Q: What surface of the target, a cupin 2 conserved barrel domain protein from the Terrabacteria group, does this 70-residue minibinder cover?

Target: MDASIDWSDLPVHAPITGITGQVRLGAELSAALFRLSPGAVVPRHHHVNEEFGQVLEGSLELEVDAEVSRLAVGDSFLIPGNVPHAAVAGADGCLLLECYAPPRNPFLPAEPGASS

Starting binder: MEEDLKGMTLYEIFEYVERIFKEKDFTDEQLREYAAEIAEKTSLSEKDLYNFFVRFYEHGGEFDKSQFFI

Modelled complex:
């Protein structure tokens, strides 16, 4: 098995306005690559999955709980599970790598009954 | 659901599906057909979609669309 990921070979989805991305699900974590249009808004939300992220292009204004950070290329973040967060892409957009543990598929809704 | 899927985000598609599933009951065959139609237009797995639709009806729930927030 080839452990490398060729993102261009994975289906591209549009989960919410201004955002497209792809995902690879692993056994213990998942990784997703997202392209955010300038000013794209990720509404405030939370999930059980711990979330690592890194800005690969552009910039991101990230709110975790009540703290706001401005992230540039090369900056990373780690959000513990169940901590509310939100984001807004900068004026040049944002290419954002995220990893989730346990695995999370951001292109399907959560399992009914499991999330409530 | 011809025009409803063109240009829609996943959030919008599941919001629409959630509404129509609450308004009437679908047979198993109708759920399979609906899953196939949406899969064709979105590149989502038909099997995954069908499973989510069945579970929606079995648990009387709603889709947690905040899953689409990254």
């Amino acid at each position: 098995m080839d452990a490398s990921i060729d993102w261009s070979d994975l289906p591209v989805h549009a989960p919410i306005t201004g955002i497209t991305g792809q995902v690879r699900l692993g056994a213990e974590l998942s990784a997703a690559l997202f392209r955010l249009s300038p000013g794209a808004v990720v509404p405030r939300h939370h999930h059980v999955n711990e979330e690592f992220g890194q800005v690969l292009e552009g910039s991101l204004e990230l709110e975790v709980d009540a703290e706001v950070s401005r992230l540039a290329v090369g900056d990373s973040f780690l959000i513990p599970g169940n901590v509310p967060h939100a984001a807004v892409a900068g004026a040049d957009g944002c290419l954002l790598l995220e990893c989730y543990a346990p695995p999370r598929n951001p292109f399907l809704p959560a399992e009914p009954g499991a999330s409530s | 659901m011809e025009e409803d899927l063109k240009g829609m985000t996943l959030y919008e598609i599941f919001e629409y599906v959630e509404r129509i599933f609450k308004e009437k009951d679908f047979t198993d065959e109708q759920l399979r057909e609906y899953a196939a139609e949406i899969a064709e237009k979105t590149s989502l797995s038909e099997k995954d979609l069908y499973n989510f639709f069945v579970r929606f009806y079995e648990h009387g729930g709603e889709f947690d669309k905040s899953q689409f927030f990254i």

A: It covers the target's loops around His13 to Ile16, Pro43 to His45 and Arg104 to Pro112, plus strand residues including Ile19, Phe34 and Val42. All structures and outcomes here come from computation, with nothing measured experimentally. Each step edits the binder and is compared with the parent sequence, the best design so far.

Q: What does asparagine in place of Leu10, in the first helix, do?

A: It is predicted to be tolerated, with no real gain, so the parent sequence stays. Leucine lies against the target's His13, Ala14, Pro15 and Phe107. Asparagine keeps less of that packing but hydrogen-bonds to the Phe107 backbone, which may compensate.

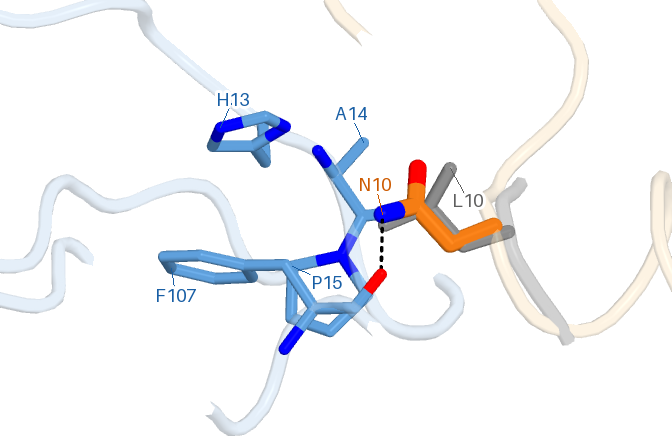
Asparagine in place of Leu10 near His13, Pro15 and Phe107, with the old side chain gray, the new orange and target residues blue. Dashes in these pictures mark polar contacts in a single prediction; the text goes by what most predictions agree on, which may be fewer bonds.

Q: And leucine in place of Phe52, in the third helix?

A: The modelled interface improves, and the edit is carried forward. Leucine keeps the ring's contacts with the target's Leu108, Pro109 and Glu111 but loses Pro112. A smaller hydrophobic group may fit this loop more comfortably, though the contacts alone don't explain the gain.

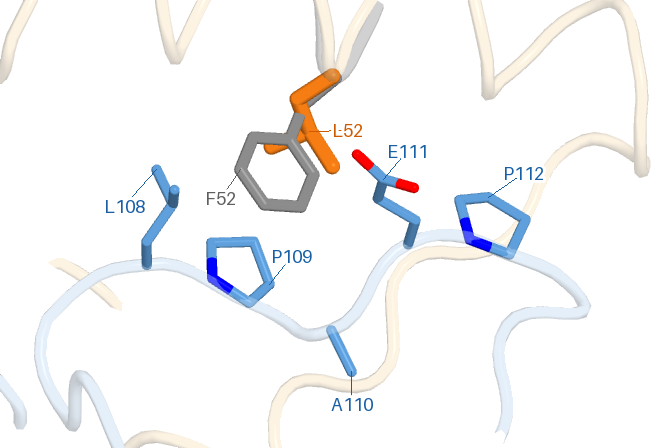
Leucine in place of Phe52, by the target's Leu108 to Pro112.

Q: What about tyrosine in place of Thr9?

A: It is predicted to be very damaging, leaving no reliable binding pose. This loop threonine rests on the target's Ile16, where a large ring may lack room.

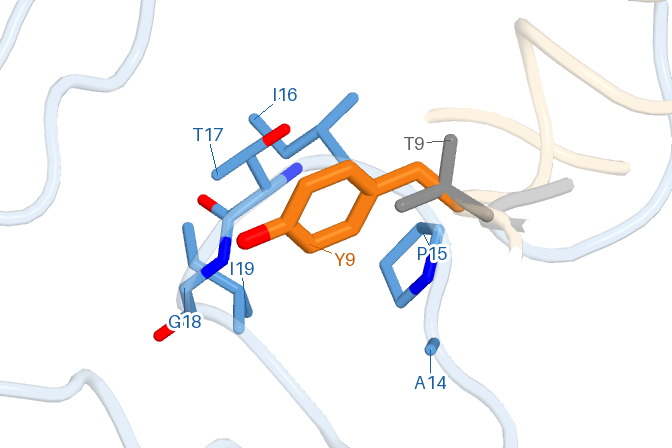
Tyrosine in place of Thr9, overlaid on the parent pose near the target's Ile16.

Q: Suppose we put glutamine in place of Leu10 and tyrosine in place of Phe69?

A: The modelled interface deteriorates, so the pair is dropped. Glutamine keeps leucine's contacts and adds a hydrogen bond to the target's Phe107 backbone. Tyrosine, in the binder's tail, meets the target's Ile16, Pro43 and His45 as phenylalanine does. These contacts offer no clear explanation.

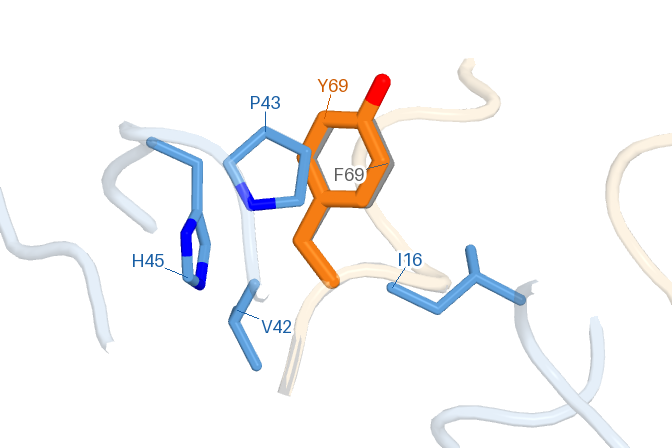
Tyrosine in place of Phe69, by the target's Ile16, Pro43 and His45.

Q: How does histidine in place of Ile70 fare?

A: The modelled interface deteriorates sharply, and no trustworthy pose emerges. The terminal isoleucine sits among the target's Ile19, Phe34 and Val42, a hydrophobic patch that probably suits a polar ring poorly.

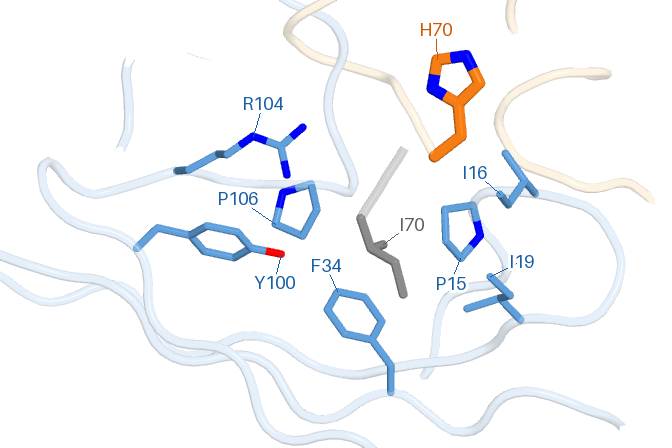
Histidine in place of Ile70, overlaid on the parent pose near the target's Ile19 and Phe34.

Q: What follows from arginine in place of Leu10 with glutamine in place of Arg55?

A: The pair is predicted to be highly damaging, and the binder cannot be placed with confidence. It brings a long, charged side chain to a largely nonpolar spot and removes the third helix's salt bridge to the target's Glu111. Either could be responsible.

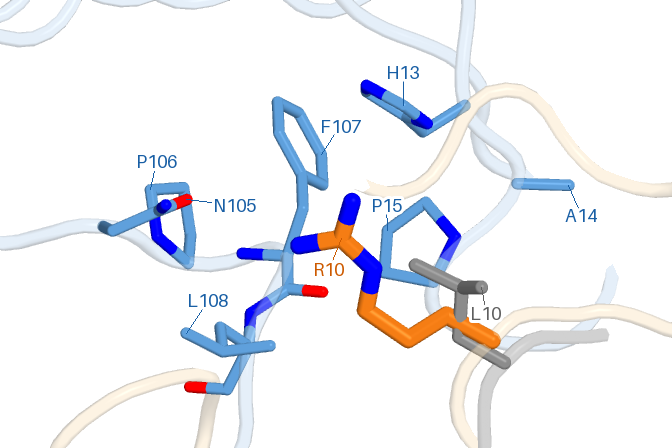
Arginine in place of Leu10, overlaid on the parent pose near the target's Pro15 and Phe107.

Q: And glutamine in place of Leu10 with glycine in place of Gln67?

A: The modelled interface deteriorates greatly, with no dependable pose. In the parent sequence, the tail's Gln67 touches the target's Arg104 and Pro109 and hydrogen-bonds to the Asn105 backbone. Glycine removes that side chain, but this step cannot separate its effect from that of replacing leucine.

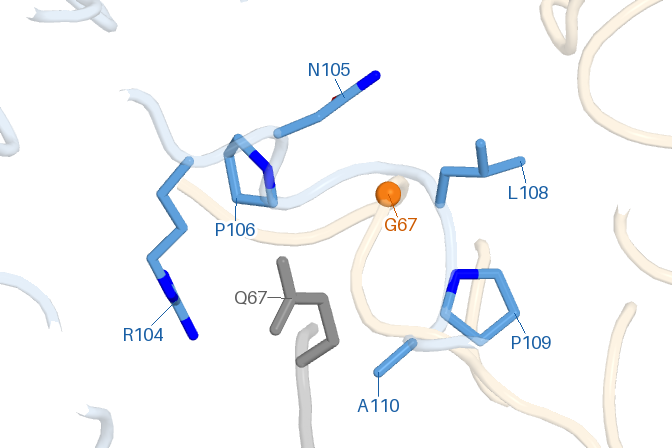
Glycine in place of Gln67, overlaid on the parent pose near the target's Arg104, Asn105 and Pro109.

Q: What does glycine in place of Ser43 do?

A: The edit is predicted to be tolerated, leaving things about level, and is not kept. This loop serine only grazes the target's Pro11 and His13, and glycine still brushes His13, so little seems at stake.

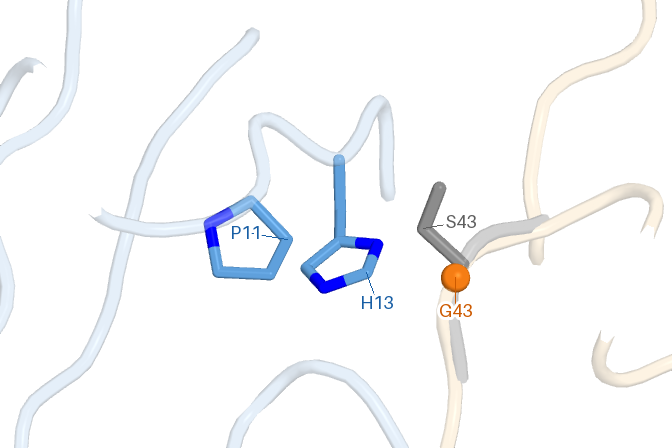
Glycine in place of Ser43, by the target's Pro11 and His13.

Q: What about isoleucine in place of Phe68, in the tail?

A: It is predicted to be damaging. Phenylalanine spans the target's Pro15, Phe107, Leu108 and Pro109. Isoleucine loses Phe107, suggesting that the ring's reach matters as well as its hydrophobicity.

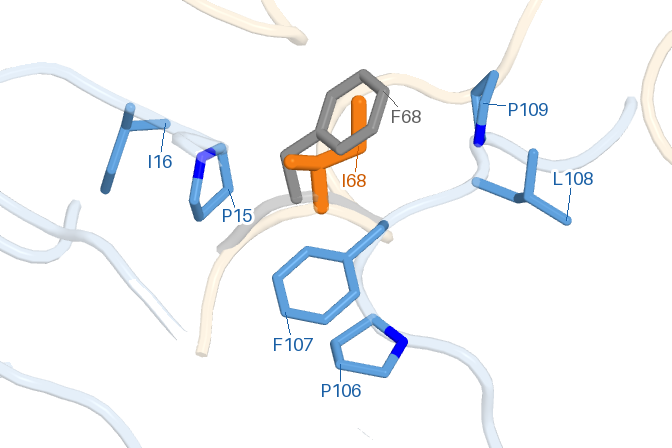
Isoleucine in place of Phe68, by the target's Pro15 and Phe107 to Pro109.

Q: And threonine in place of Asp64 with asparagine in place of Ile70?

A: The modelled interface deteriorates severely, and the pose becomes uncertain. Asp64, in a loop, lies against the target's Ala110. A polar amide on Ile70's hydrophobic patch is a plausible cause, as with histidine, but threonine may contribute.

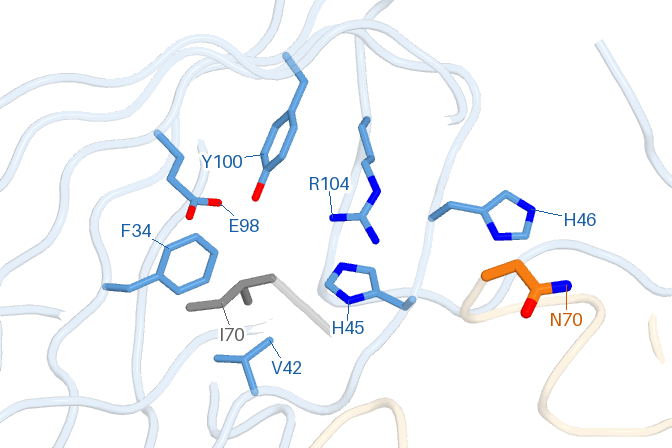
Asparagine in place of Ile70, overlaid on the parent pose near the target's Phe34 and Val42.

Q: What happens with glycine in place of Gln67 and tyrosine in place of Phe69?

A: The modelled interface improves greatly, and both edits join Leu52 in the parent sequence. Glycine gives up glutamine's side-chain contacts but keeps the backbone hydrogen bond to the target's Arg104. Tyrosine preserves the ring's packing and the backbone bonds to the target's His45 and Arg104, while the binder's Leu44 gains contact with the target's Leu108. Glycine's flexibility may help the tail settle, but neither edit can be credited alone.

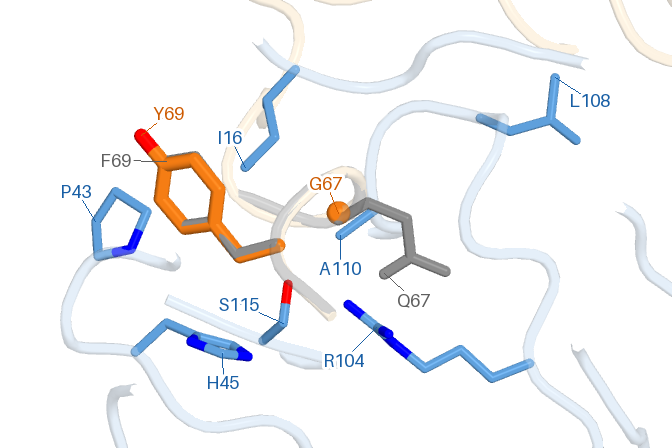
Glycine in place of Gln67 and tyrosine in place of Phe69, by the target's Ile16, His45 and Arg104.

Q: What does glutamine in place of Leu10 do by itself?

A: It is predicted to be very damaging, with no credible pose. That suggests it also hurts the earlier pairs containing it. Since asparagine is tolerated, polarity alone is an unlikely reason; the longer side chain may fit poorly beside the target's Pro15 and Phe107.

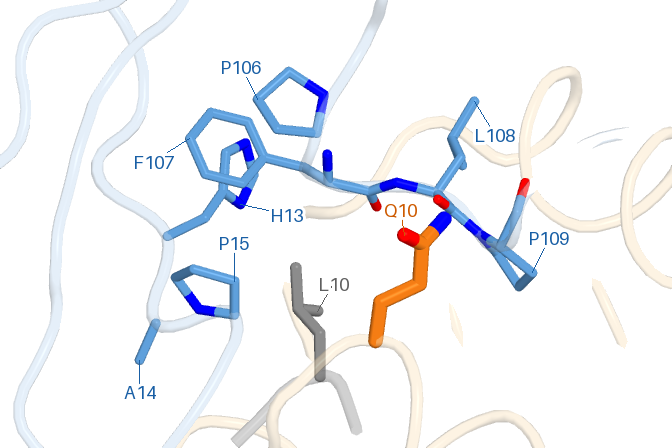
Glutamine in place of Leu10, overlaid on the parent pose near the target's Pro15 and Phe107.

Q: And serine in place of Phe14 with methionine in place of Gly67?

A: The modelled interface deteriorates drastically, leaving no convincing placement. Serine removes the first-helix ring that rests on the target's Pro109, while methionine adds bulk near the target's Arg104. Their effects cannot be separated.

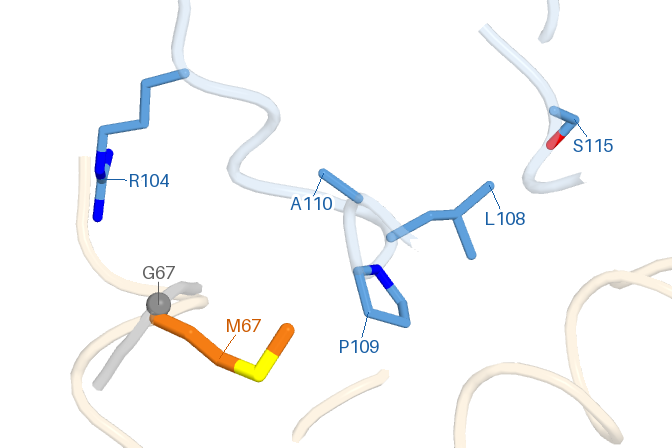
Methionine in place of Gly67, by the target's Arg104 and Pro109.

Q: How about valine in place of Tyr11 with tyrosine in place of Phe14?

A: Together they are predicted to be strongly damaging. Valine keeps the backbone hydrogen bond to the target's Pro15 but loses the packing on Ile16, while the new tyrosine still meets Pro109. The binder's Leu10 and Leu44 also lose the target's His13, so the first helix may sit less snugly.

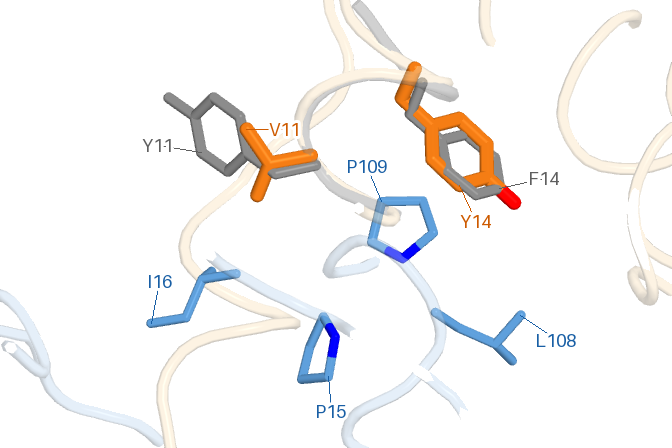
Valine in place of Tyr11 and tyrosine in place of Phe14, by the target's Pro15, Ile16 and Pro109.

Q: What about aspartate in place of Gly67 with leucine in place of Ile70?

A: The modelled interface deteriorates markedly. Aspartate adds contacts with the target's Pro109 and Ala110, and leucine keeps the hydrophobic patch while gaining Leu36 and backbone bonds to His45 and His85. However, backbone hydrogen bonds disappear between the binder's Leu10 and the target's Pro15, and between the binder's Asp64 and the target's Ala110. The local gains may come at the expense of the overall fit.

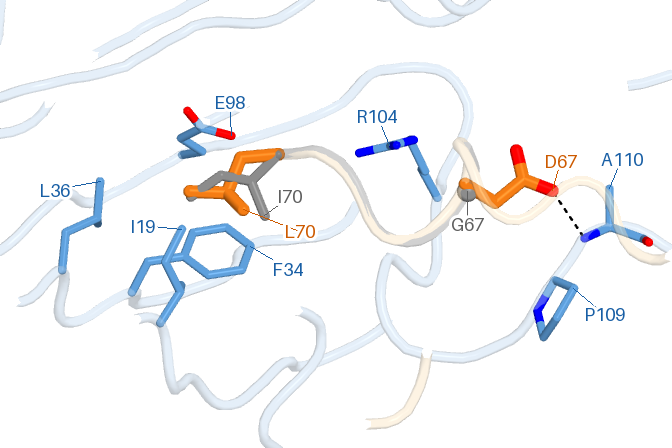
Aspartate in place of Gly67 and leucine in place of Ile70, by the target's Phe34, Leu36, Arg104 and Ala110.

Q: And glutamine in place of Leu10 with valine in place of Tyr11?

A: This is predicted to be severely damaging, with no secure pose. Both original residues hold the target's stretch around Pro15. Glutamine alone already has this effect, so valine's share is unknown.

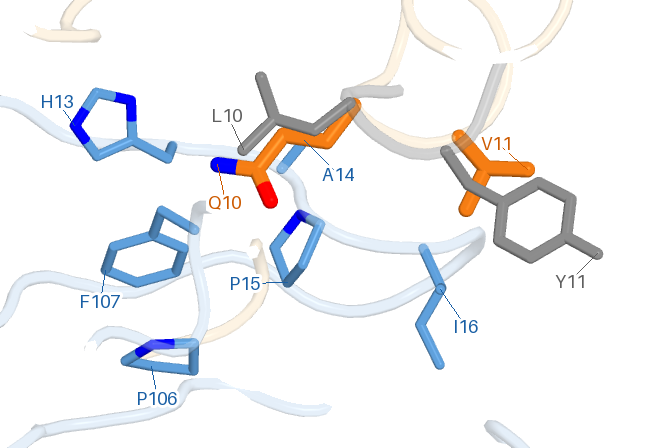
Glutamine in place of Leu10 and valine in place of Tyr11, overlaid on the parent pose near the target's Pro15 and Ile16.

Q: What comes of methionine in place of Phe14 with asparagine in place of Asp64?

A: The modelled interface deteriorates steeply, and the binder's position is unresolved. Methionine replaces the flat ring on the target's Pro109, and asparagine removes a charge beside the target's Ala110. Either change might unsettle the hold on that loop.

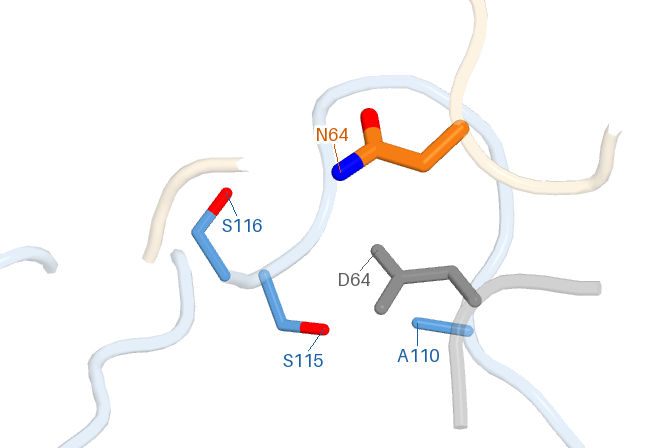
Asparagine in place of Asp64, overlaid on the parent pose near the target's Ala110 and Ser115.

Q: Which design comes out best?

A: The one with leucine in place of Phe52, glycine in place of Gln67 and tyrosine in place of Phe69. Its modelled interface is far better than the starting one and is confidently predicted.

Final binder: MEEDLKGMTLYEIFEYVERIFKEKDFTDEQLREYAAEIAEKTSLSEKDLYNLFVRFYEHGGEFDKSGFYI

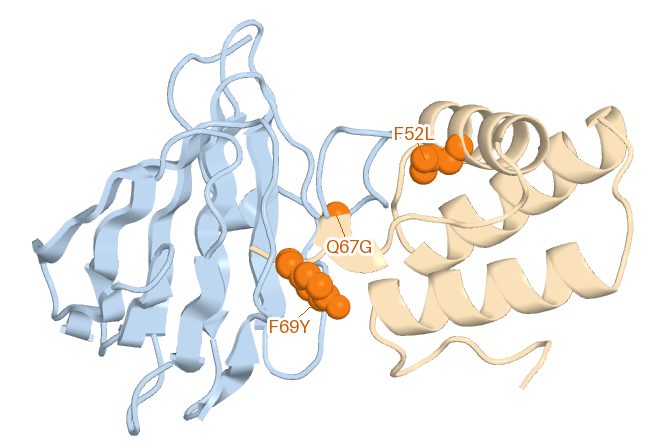
The final complex, with the target pale blue, the binder pale orange and side chains differing from the start as orange spheres.

Q: So what does this target want from a binder?

A: The predictions favor a hydrophobic tail: Ile70 on the target's Ile19, Phe34 and Val42, an aromatic Phe68 reaching Pro15 and Phe107, and Gly67 paired with Tyr69, their backbones bonding to the target's Arg104. Elsewhere they favor a small Thr9 by the target's Ile16, leucine or asparagine at binder position 10, and Leu52 against the target's Leu108 and Pro109. The binder's Tyr11, Phe14, Arg55 and Asp64 seem worth keeping, though they change only in paired edits.

They disfavor a bulky ring at binder position 9, glutamine at 10, isoleucine at 68 and a polar residue at 70. Extra contacts alone do not ensure a better modelled interface, particularly when existing backbone hydrogen bonds are lost.